Mutating a minibinder against a PilZ domain

A protein surface that mixes aromatic rings with charged and polar groups poses a double problem. A binder must cover the rings to shield them from water, yet any polar group buried along the way needs a new hydrogen-bond partner. This site, on a PilZ domain-containing protein from Polyangiaceae, spreads tryptophan, phenylalanine, arginine and threonine side chains across several strands and loops. All the structures and binding effects described here were computed by a prediction model, and none was measured in a laboratory.

Target sequence: MRDHRKHPRKQIELSIAFRIGDGPRVDAICRDLSLGGMFIETSSPAPFGATVEVLLSLQGLKQVAVIPSVVRWTTPEGMGVQFGMMGARETYALTQLLGSL

Starting binder, 84 residues: MSEEERRRERIRRGRENLLRVFGKSPAEASDLLDDLATEAGVEYMYAAILEFIRENGLETPEVLAAAERYREKLLAIVRAREAQ

In the starting model, Leu18 in the binder's first helix and Met45, Ile49 and Phe52 in its third gathered around target Phe48. Binder Leu33, Asp34 and Ala37, in the loop between the second and third helices, joined Met45 against target Trp73. Binder Val21 and Leu32 lay against target Arg72, and a more polar set of contacts reached the target's N-terminal segment. Each mutant was made from the best design so far and compared with it.

The Asn17→Glu/Phe52→Tyr mutant was inferior by the score. Binder Asn17 had made no steady contact, whereas Phe52 had rested against target Phe48 and Gly49. The mutant could not be placed reliably on the target, so its contacts were unknown. A tyrosine hydroxyl may be awkward in a nonpolar patch, but the two mutations could not be separated.

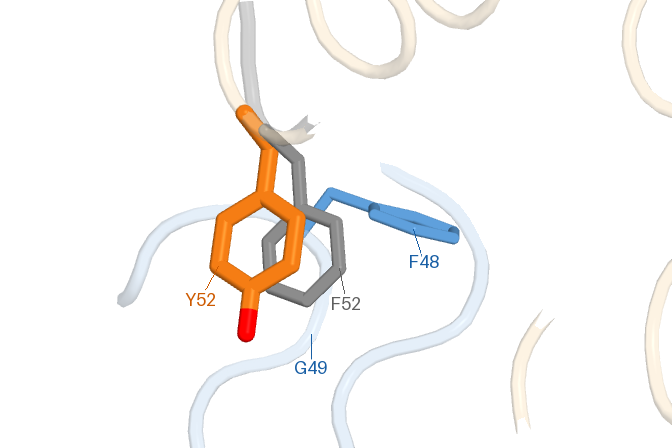
Binder Phe52→Tyr overlaid on the earlier pose near target Phe48 and Gly49, with the old side chain gray, the new one orange and target residues blue. Only one of the repeated predictions is pictured each time, with dashes for its possible hydrogen bonds; the text goes by what most predictions agree on, which may be fewer bonds.

With Asp34→Asn/Met45→Asn, predicted affinity fell. Binder Asp34 had touched target Phe39 and Trp73 and hydrogen-bonded to the latter, while Met45 had bridged target Phe48 and Trp73. This pair removed a charge and a nonpolar side chain together. No dependable arrangement of the complex emerged, and either change could have been responsible.

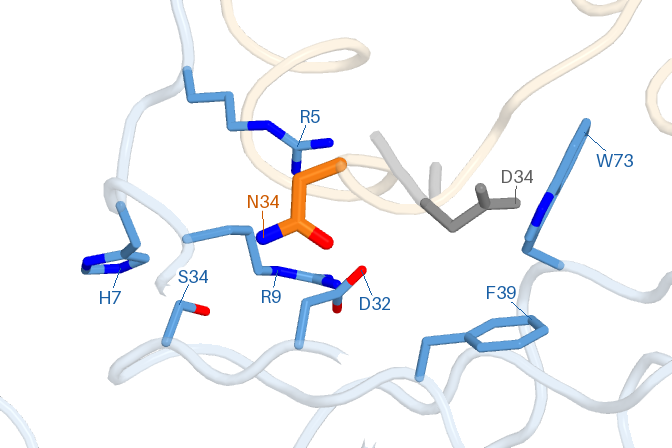
Binder Asp34→Asn superimposed on the earlier pose, with target residues including Arg5, Arg9, Phe39 and Trp73.

Asp34→Asn alone was predicted to be deleterious, and again left the binding mode uncertain. Asparagine is nearly the same size as aspartate, but is neutral and replaces one accepting oxygen with a donor group. Binder position 34 therefore seemed to need the carboxylate, perhaps to accept the hydrogen bond from target Trp73 or to complement nearby target arginines.

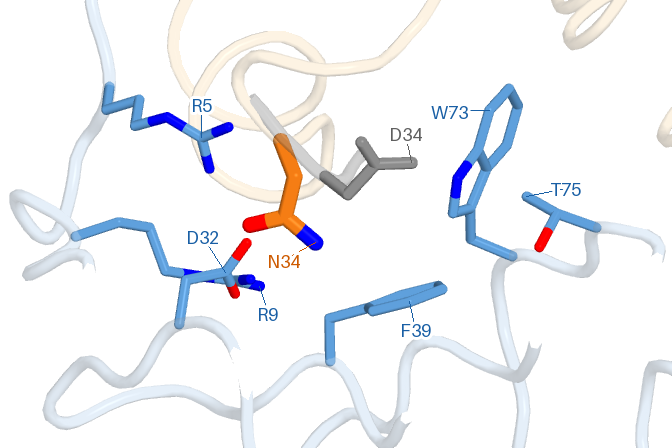
Binder Asp34→Asn laid onto the earlier pose among target Arg5, Arg9, Asp32, Phe39, Trp73 and Thr75.

Asp34→Asn/Phe52→Tyr was predicted to destabilize the complex. It altered the binder's contacts at both target Trp73 and Phe48, and gave no trustworthy model. Since Asn34 was unfavorable by itself, this result said little about Tyr52.

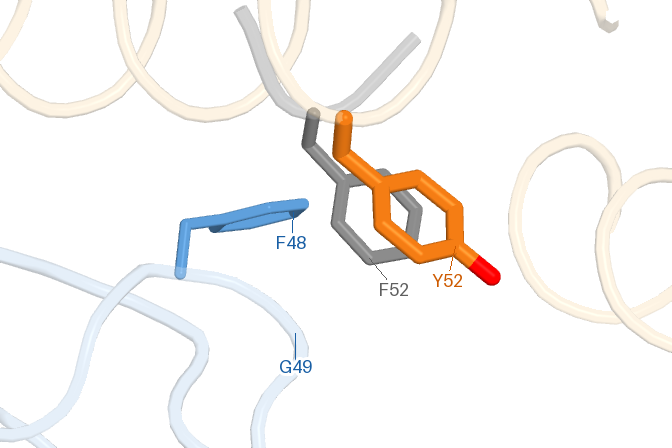
Binder Phe52→Tyr placed on the earlier pose beside target Phe48 and Gly49.

Predicted affinity also dropped with Ala76→Glu. Binder Ala76, in the fourth helix, had no persistent contact with the target, and the mutant's position was unresolved. The contacts did not explain this outcome.

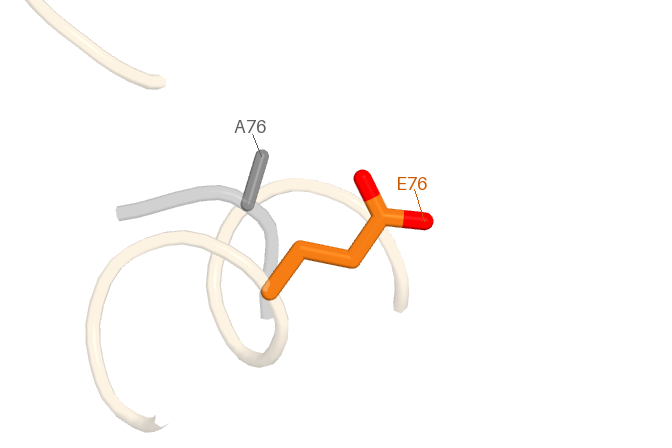
Binder Ala76→Glu overlaid on the earlier pose, with no target residue close enough to be drawn.

Lys24→Met made the modelled interface deteriorate. Binder Lys24, in a loop, had only grazed target Gln82, and the methionine version found no convincing placement. Exchanging a charge for a greasy side chain may have been unhelpful at the edge of the site, but so faint a contact offered little explanation.

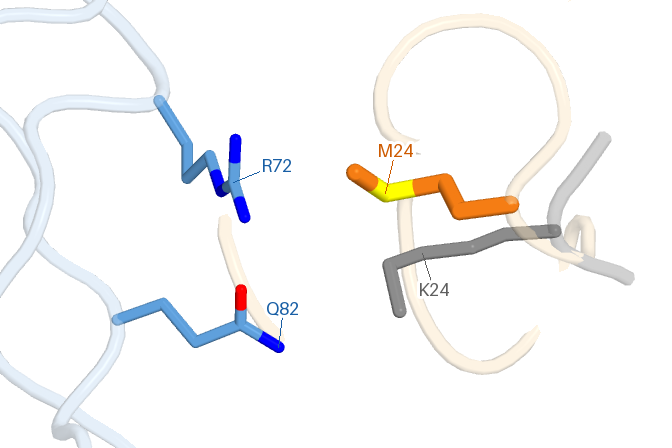
Binder Lys24→Met near target Arg72 and Gln82.

Tyr44→Phe/Ala80→Val was inferior by the score. Binder Tyr44 had lain along target Thr74, Thr75 and Pro76, and Ala80 had touched target Arg2. The predicted docking became unreliable. Losing a hydroxyl beside a polar stretch could have mattered, as could introducing valine, whose branching near the backbone suits helices less well than alanine.

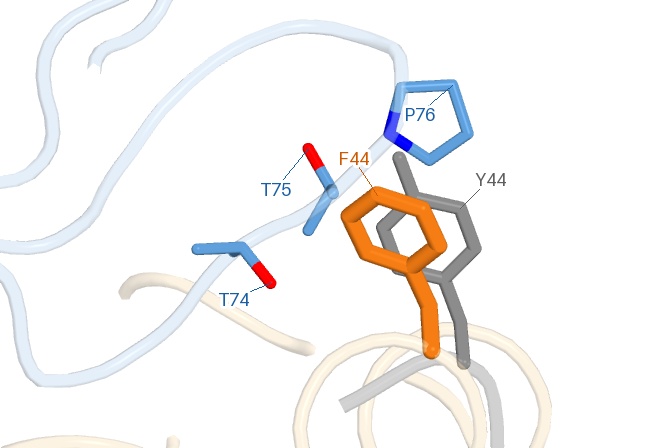
Binder Tyr44→Phe superimposed on the earlier pose along target Thr74, Thr75 and Pro76.

With Leu32→Tyr/Met45→Asn, predicted affinity rose sharply, and this mutant became the best design so far. Binder Tyr32 kept the leucine's partners, target Arg72 and Gln82, but offered them a broad ring, which generally suits flat guanidinium and amide groups. Binder Asn45 gave up the methionine's contact with target Phe48, stayed against Trp73, and formed hydrogen bonds to the backbone and side chain of Thr74. Binder Leu74 also came to rest on target Trp73.

An amide can satisfy the exposed polar groups of a strand as methionine cannot, which may have contributed, although neither mutation was tested alone. Asn45 had already appeared in an inferior mutant, paired with the unfavorable Asn34. A poor double mutant thus need not rule out both of its parts.

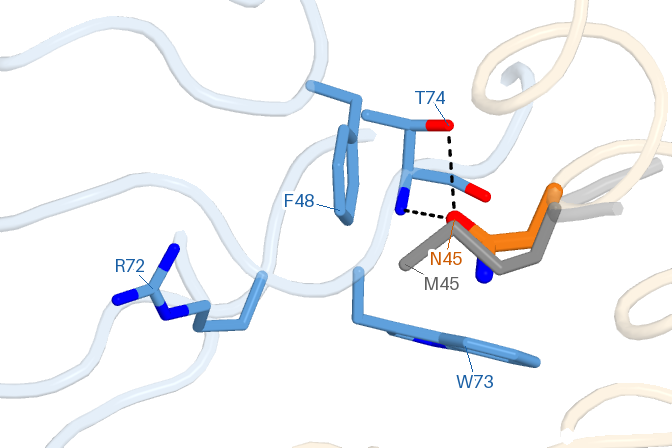
Binder Met45→Asn with target Phe48, Arg72, Trp73 and Thr74.

On this new background, Leu33→Gln was predicted to be strongly deleterious. In the starting model, binder Leu33 had pressed against target Trp73 while its backbone hydrogen-bonded to target Arg5. The glutamine mutant had no well-defined binding mode. Because glutamine retains the same backbone groups, the likelier cause was the loss of nonpolar cover for the tryptophan.

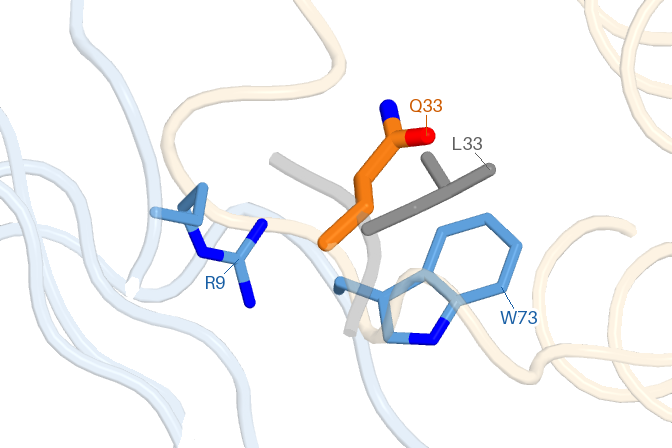
Binder Leu33→Gln beside target Arg9 and Trp73.

The modelled interface deteriorated markedly with Asp34→Trp/Asp35→His. Binder Asp34 had been touching target Phe39 and hydrogen-bonding to Trp73. Binder Asp35 had formed a salt bridge with target Arg5 and hydrogen bonds to Gln11 and Asp32, the last through its backbone, despite the like charge of that aspartate. The mutant could not be docked with any certainty. Two rings in place of two small acids probably cost more than any relief of repulsion could repay, consistent with the earlier sensitivity of binder position 34.

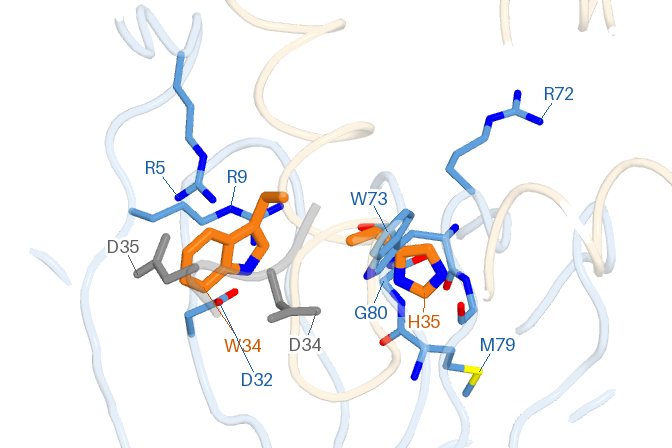
Binder Asp34→Trp/Asp35→His laid onto the earlier pose, with target residues including Arg5, Arg9, Asp32, Arg72 and Trp73.

Asn17→Glu/Ala48→Ser was far superior by the score, and both mutations were carried forward. Where binder Asn17 had lacked a steady partner, the longer, negatively charged Glu17 formed a salt bridge with target Arg72. Binder Ala48 had merely brushed target Phe48 and Thr74, whereas Ser48 hydrogen-bonded to the backbone of target Phe48. Each mutation gave a little-used position a polar partner, so the credit could not be divided. Glu17 had fared differently alongside Tyr52, but both its companion mutation and the background had changed since then.

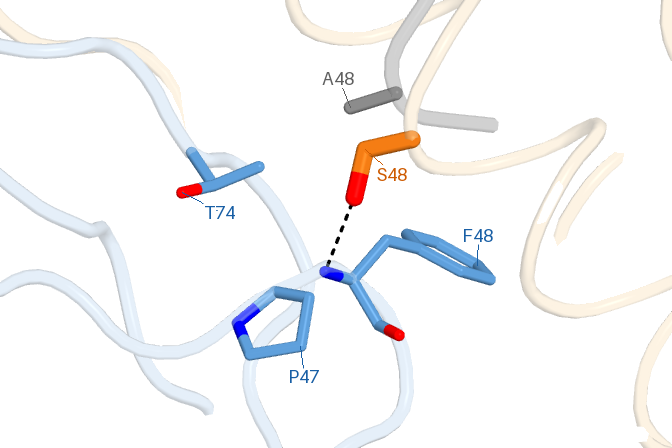
Binder Ala48→Ser near target Pro47, Phe48 and Thr74.

Asp31→Ser was predicted to stabilize the complex further, giving a new best design so far. Binder Asp31, in the second helix, had touched target Lys6 and hydrogen-bonded to its backbone, with a further bond from its own backbone to target Arg9. Ser31 only skimmed target Arg5 and Arg9. The contacts did not account for the gain, since they diminished. One possibility was that a small, neutral residue spared the cost of stripping water from a carboxylate.

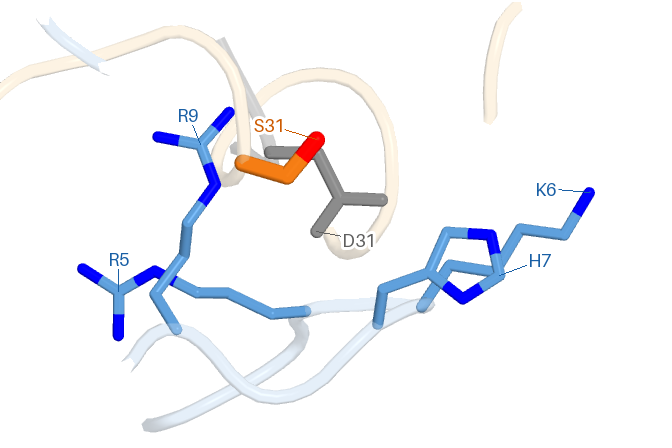
Binder Asp31→Ser with target Arg5, Lys6, His7 and Arg9.

Predicted affinity fell steeply with Ser31→Phe/Ala80→Val. Binder Ser31 had been in only light contact, Ala80 no longer had a steady partner, and the mutant's placement was doubtful. A large ring may not have fitted where serine did. However, Val80 had now appeared in two inferior mutants and could also have been at fault.

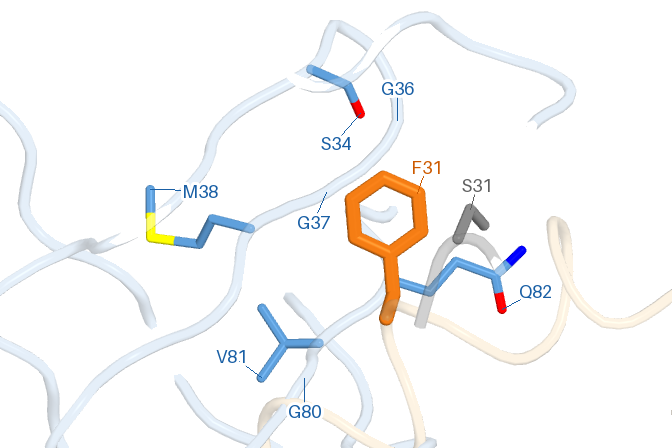
Binder Ser31→Phe overlaid on the earlier pose, with target residues including Ser34, Gly36, Gly37, Met38 and Gln82.

Gly41→Val was predicted to destabilize the complex severely. Binder Gly41, in the third helix, had sat just within reach of target Trp73, Thr74 and Thr75, and no credible complex was obtained with valine. Glycine probably let the helix approach the strand closely. A position with little contact can still lack room for a branched side chain.

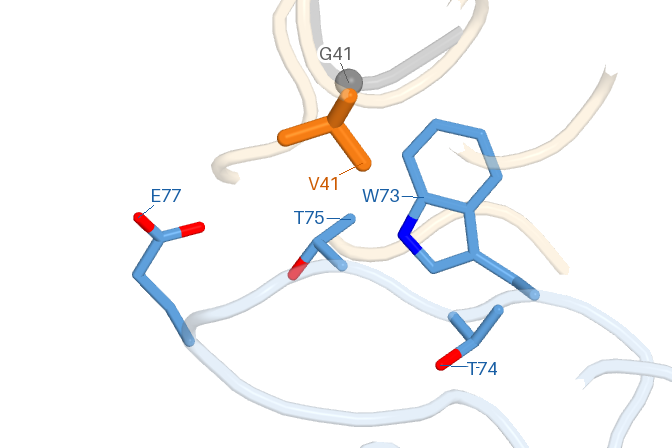
Binder Gly41→Val superimposed on the earlier pose near target Trp73, Thr74, Thr75 and Glu77.

Leu18→Ile/Tyr70→Trp proved far inferior by the score. Binder Leu18 had leaned on target Phe48, and Tyr70, in the fourth helix, had made glancing contact with target Arg72. The model could not settle on an orientation for the mutant. Isoleucine moves the branch point toward the backbone and tryptophan adds bulk, so either might have disturbed the fit or the binder's own packing.

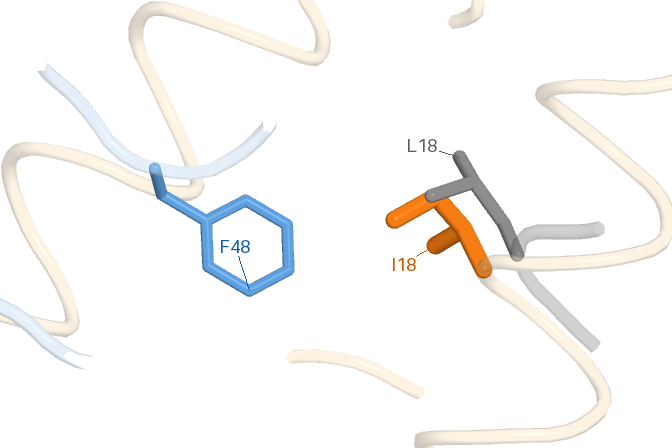
Binder Leu18→Ile beside target Phe48.

Tyr32→Phe/Leu74→Met brought a large fall in predicted affinity. Binder Tyr32 had lain against target Arg72 and Gln82, and binder Leu74 against target Trp73; what replaced those contacts was unclear. Both substitutions look conservative, yet one removes a hydroxyl from polar surroundings and the other trades a compact side chain for a flexible one. Their separate effects remained unknown.

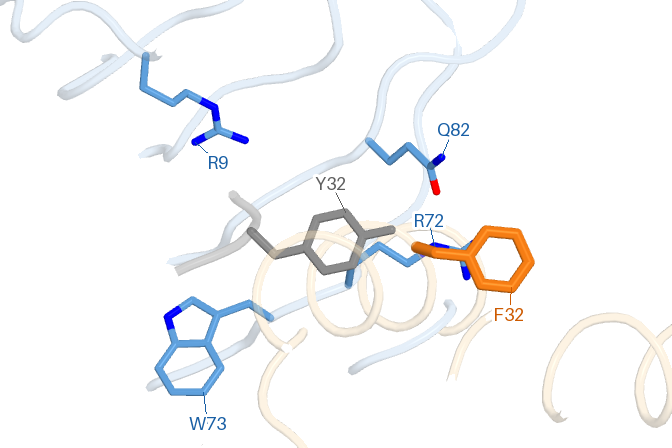
Binder Tyr32→Phe placed on the earlier pose with target Arg9, Arg72, Trp73 and Gln82.

Ser31→Thr/Asn45→Asp was predicted to be highly deleterious and yielded no reliable binding geometry. Threonine added a methyl group where binder Ser31 had skimmed target Arg5 and Arg9. Binder Asn45 had been resting on target Trp73 and hydrogen-bonding to the backbone of Thr74. Aspartate cannot ordinarily donate a side-chain hydrogen bond and would put a charge against the ring, a plausible cause, though Thr31 may have shared in the loss.

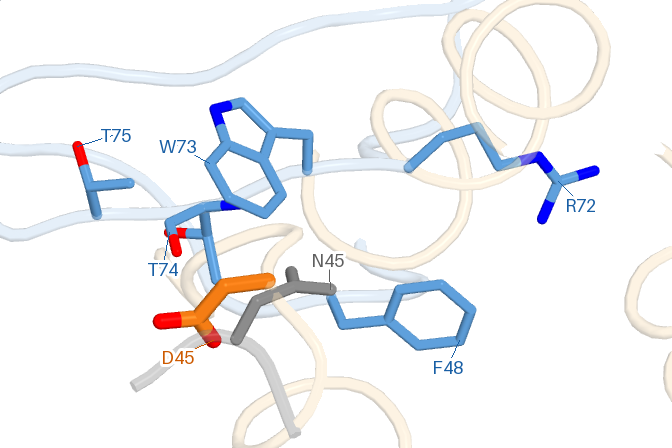
Binder Asn45→Asp overlaid on the earlier pose among target Phe48, Arg72, Trp73, Thr74 and Thr75.

The best design overall was the one obtained with Asp31→Ser, which carried Asn17→Glu/Asp31→Ser/Leu32→Tyr/Met45→Asn/Ala48→Ser relative to the start. It was far superior to the starting binder by the score, and its interface was predicted with confidence.

Final sequence: MSEEERRRERIRRGREELLRVFGKSPAEASSYLDDLATEAGVEYNYASILEFIRENGLETPEVLAAAERYREKLLAIVRAREAQ

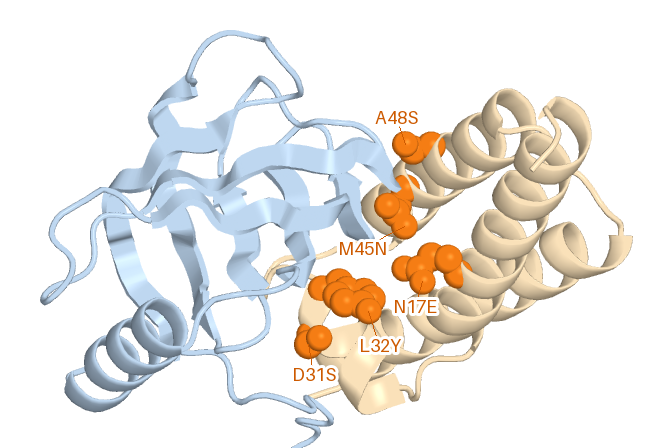
The whole final complex, with the target pale blue, the binder pale orange and the side chains that differ from the start as orange spheres.

For this target, the predictions favor nonpolar cover for two aromatic residues, bordered by well-placed polar partners. Target Trp73 was surrounded by binder Leu33, Ala37, Val42, Asn45 and Leu74, with Asp34 supplying a hydrogen bond and touching target Phe39. Target Phe48 was covered by binder Leu18, Ile49 and Phe52, while binder Tyr44 lay along target Thr74 to Pro76. Around these patches, the favored design had an acid at binder position 17 and a tyrosine at 32 for target Arg72, an amide at 45 for the backbone of target Thr74, and a small hydroxyl at 48 for the backbone of target Phe48. These four arrived in pairs, so their individual worth is uncertain.

The single mutations give the firmest guidance. The predictions favor leucine over a polar amide at binder position 33, the carboxylate at 34, glycine over a branched residue at 41, and serine over aspartate at 31. They also argue against Met24 and Glu76, for less evident reasons. More tentatively, they discourage larger residues at 31, a charge at 45 and valine at 80, and they warn against assuming that a chemically similar replacement near target Phe48, Arg72 or Trp73 will be harmless.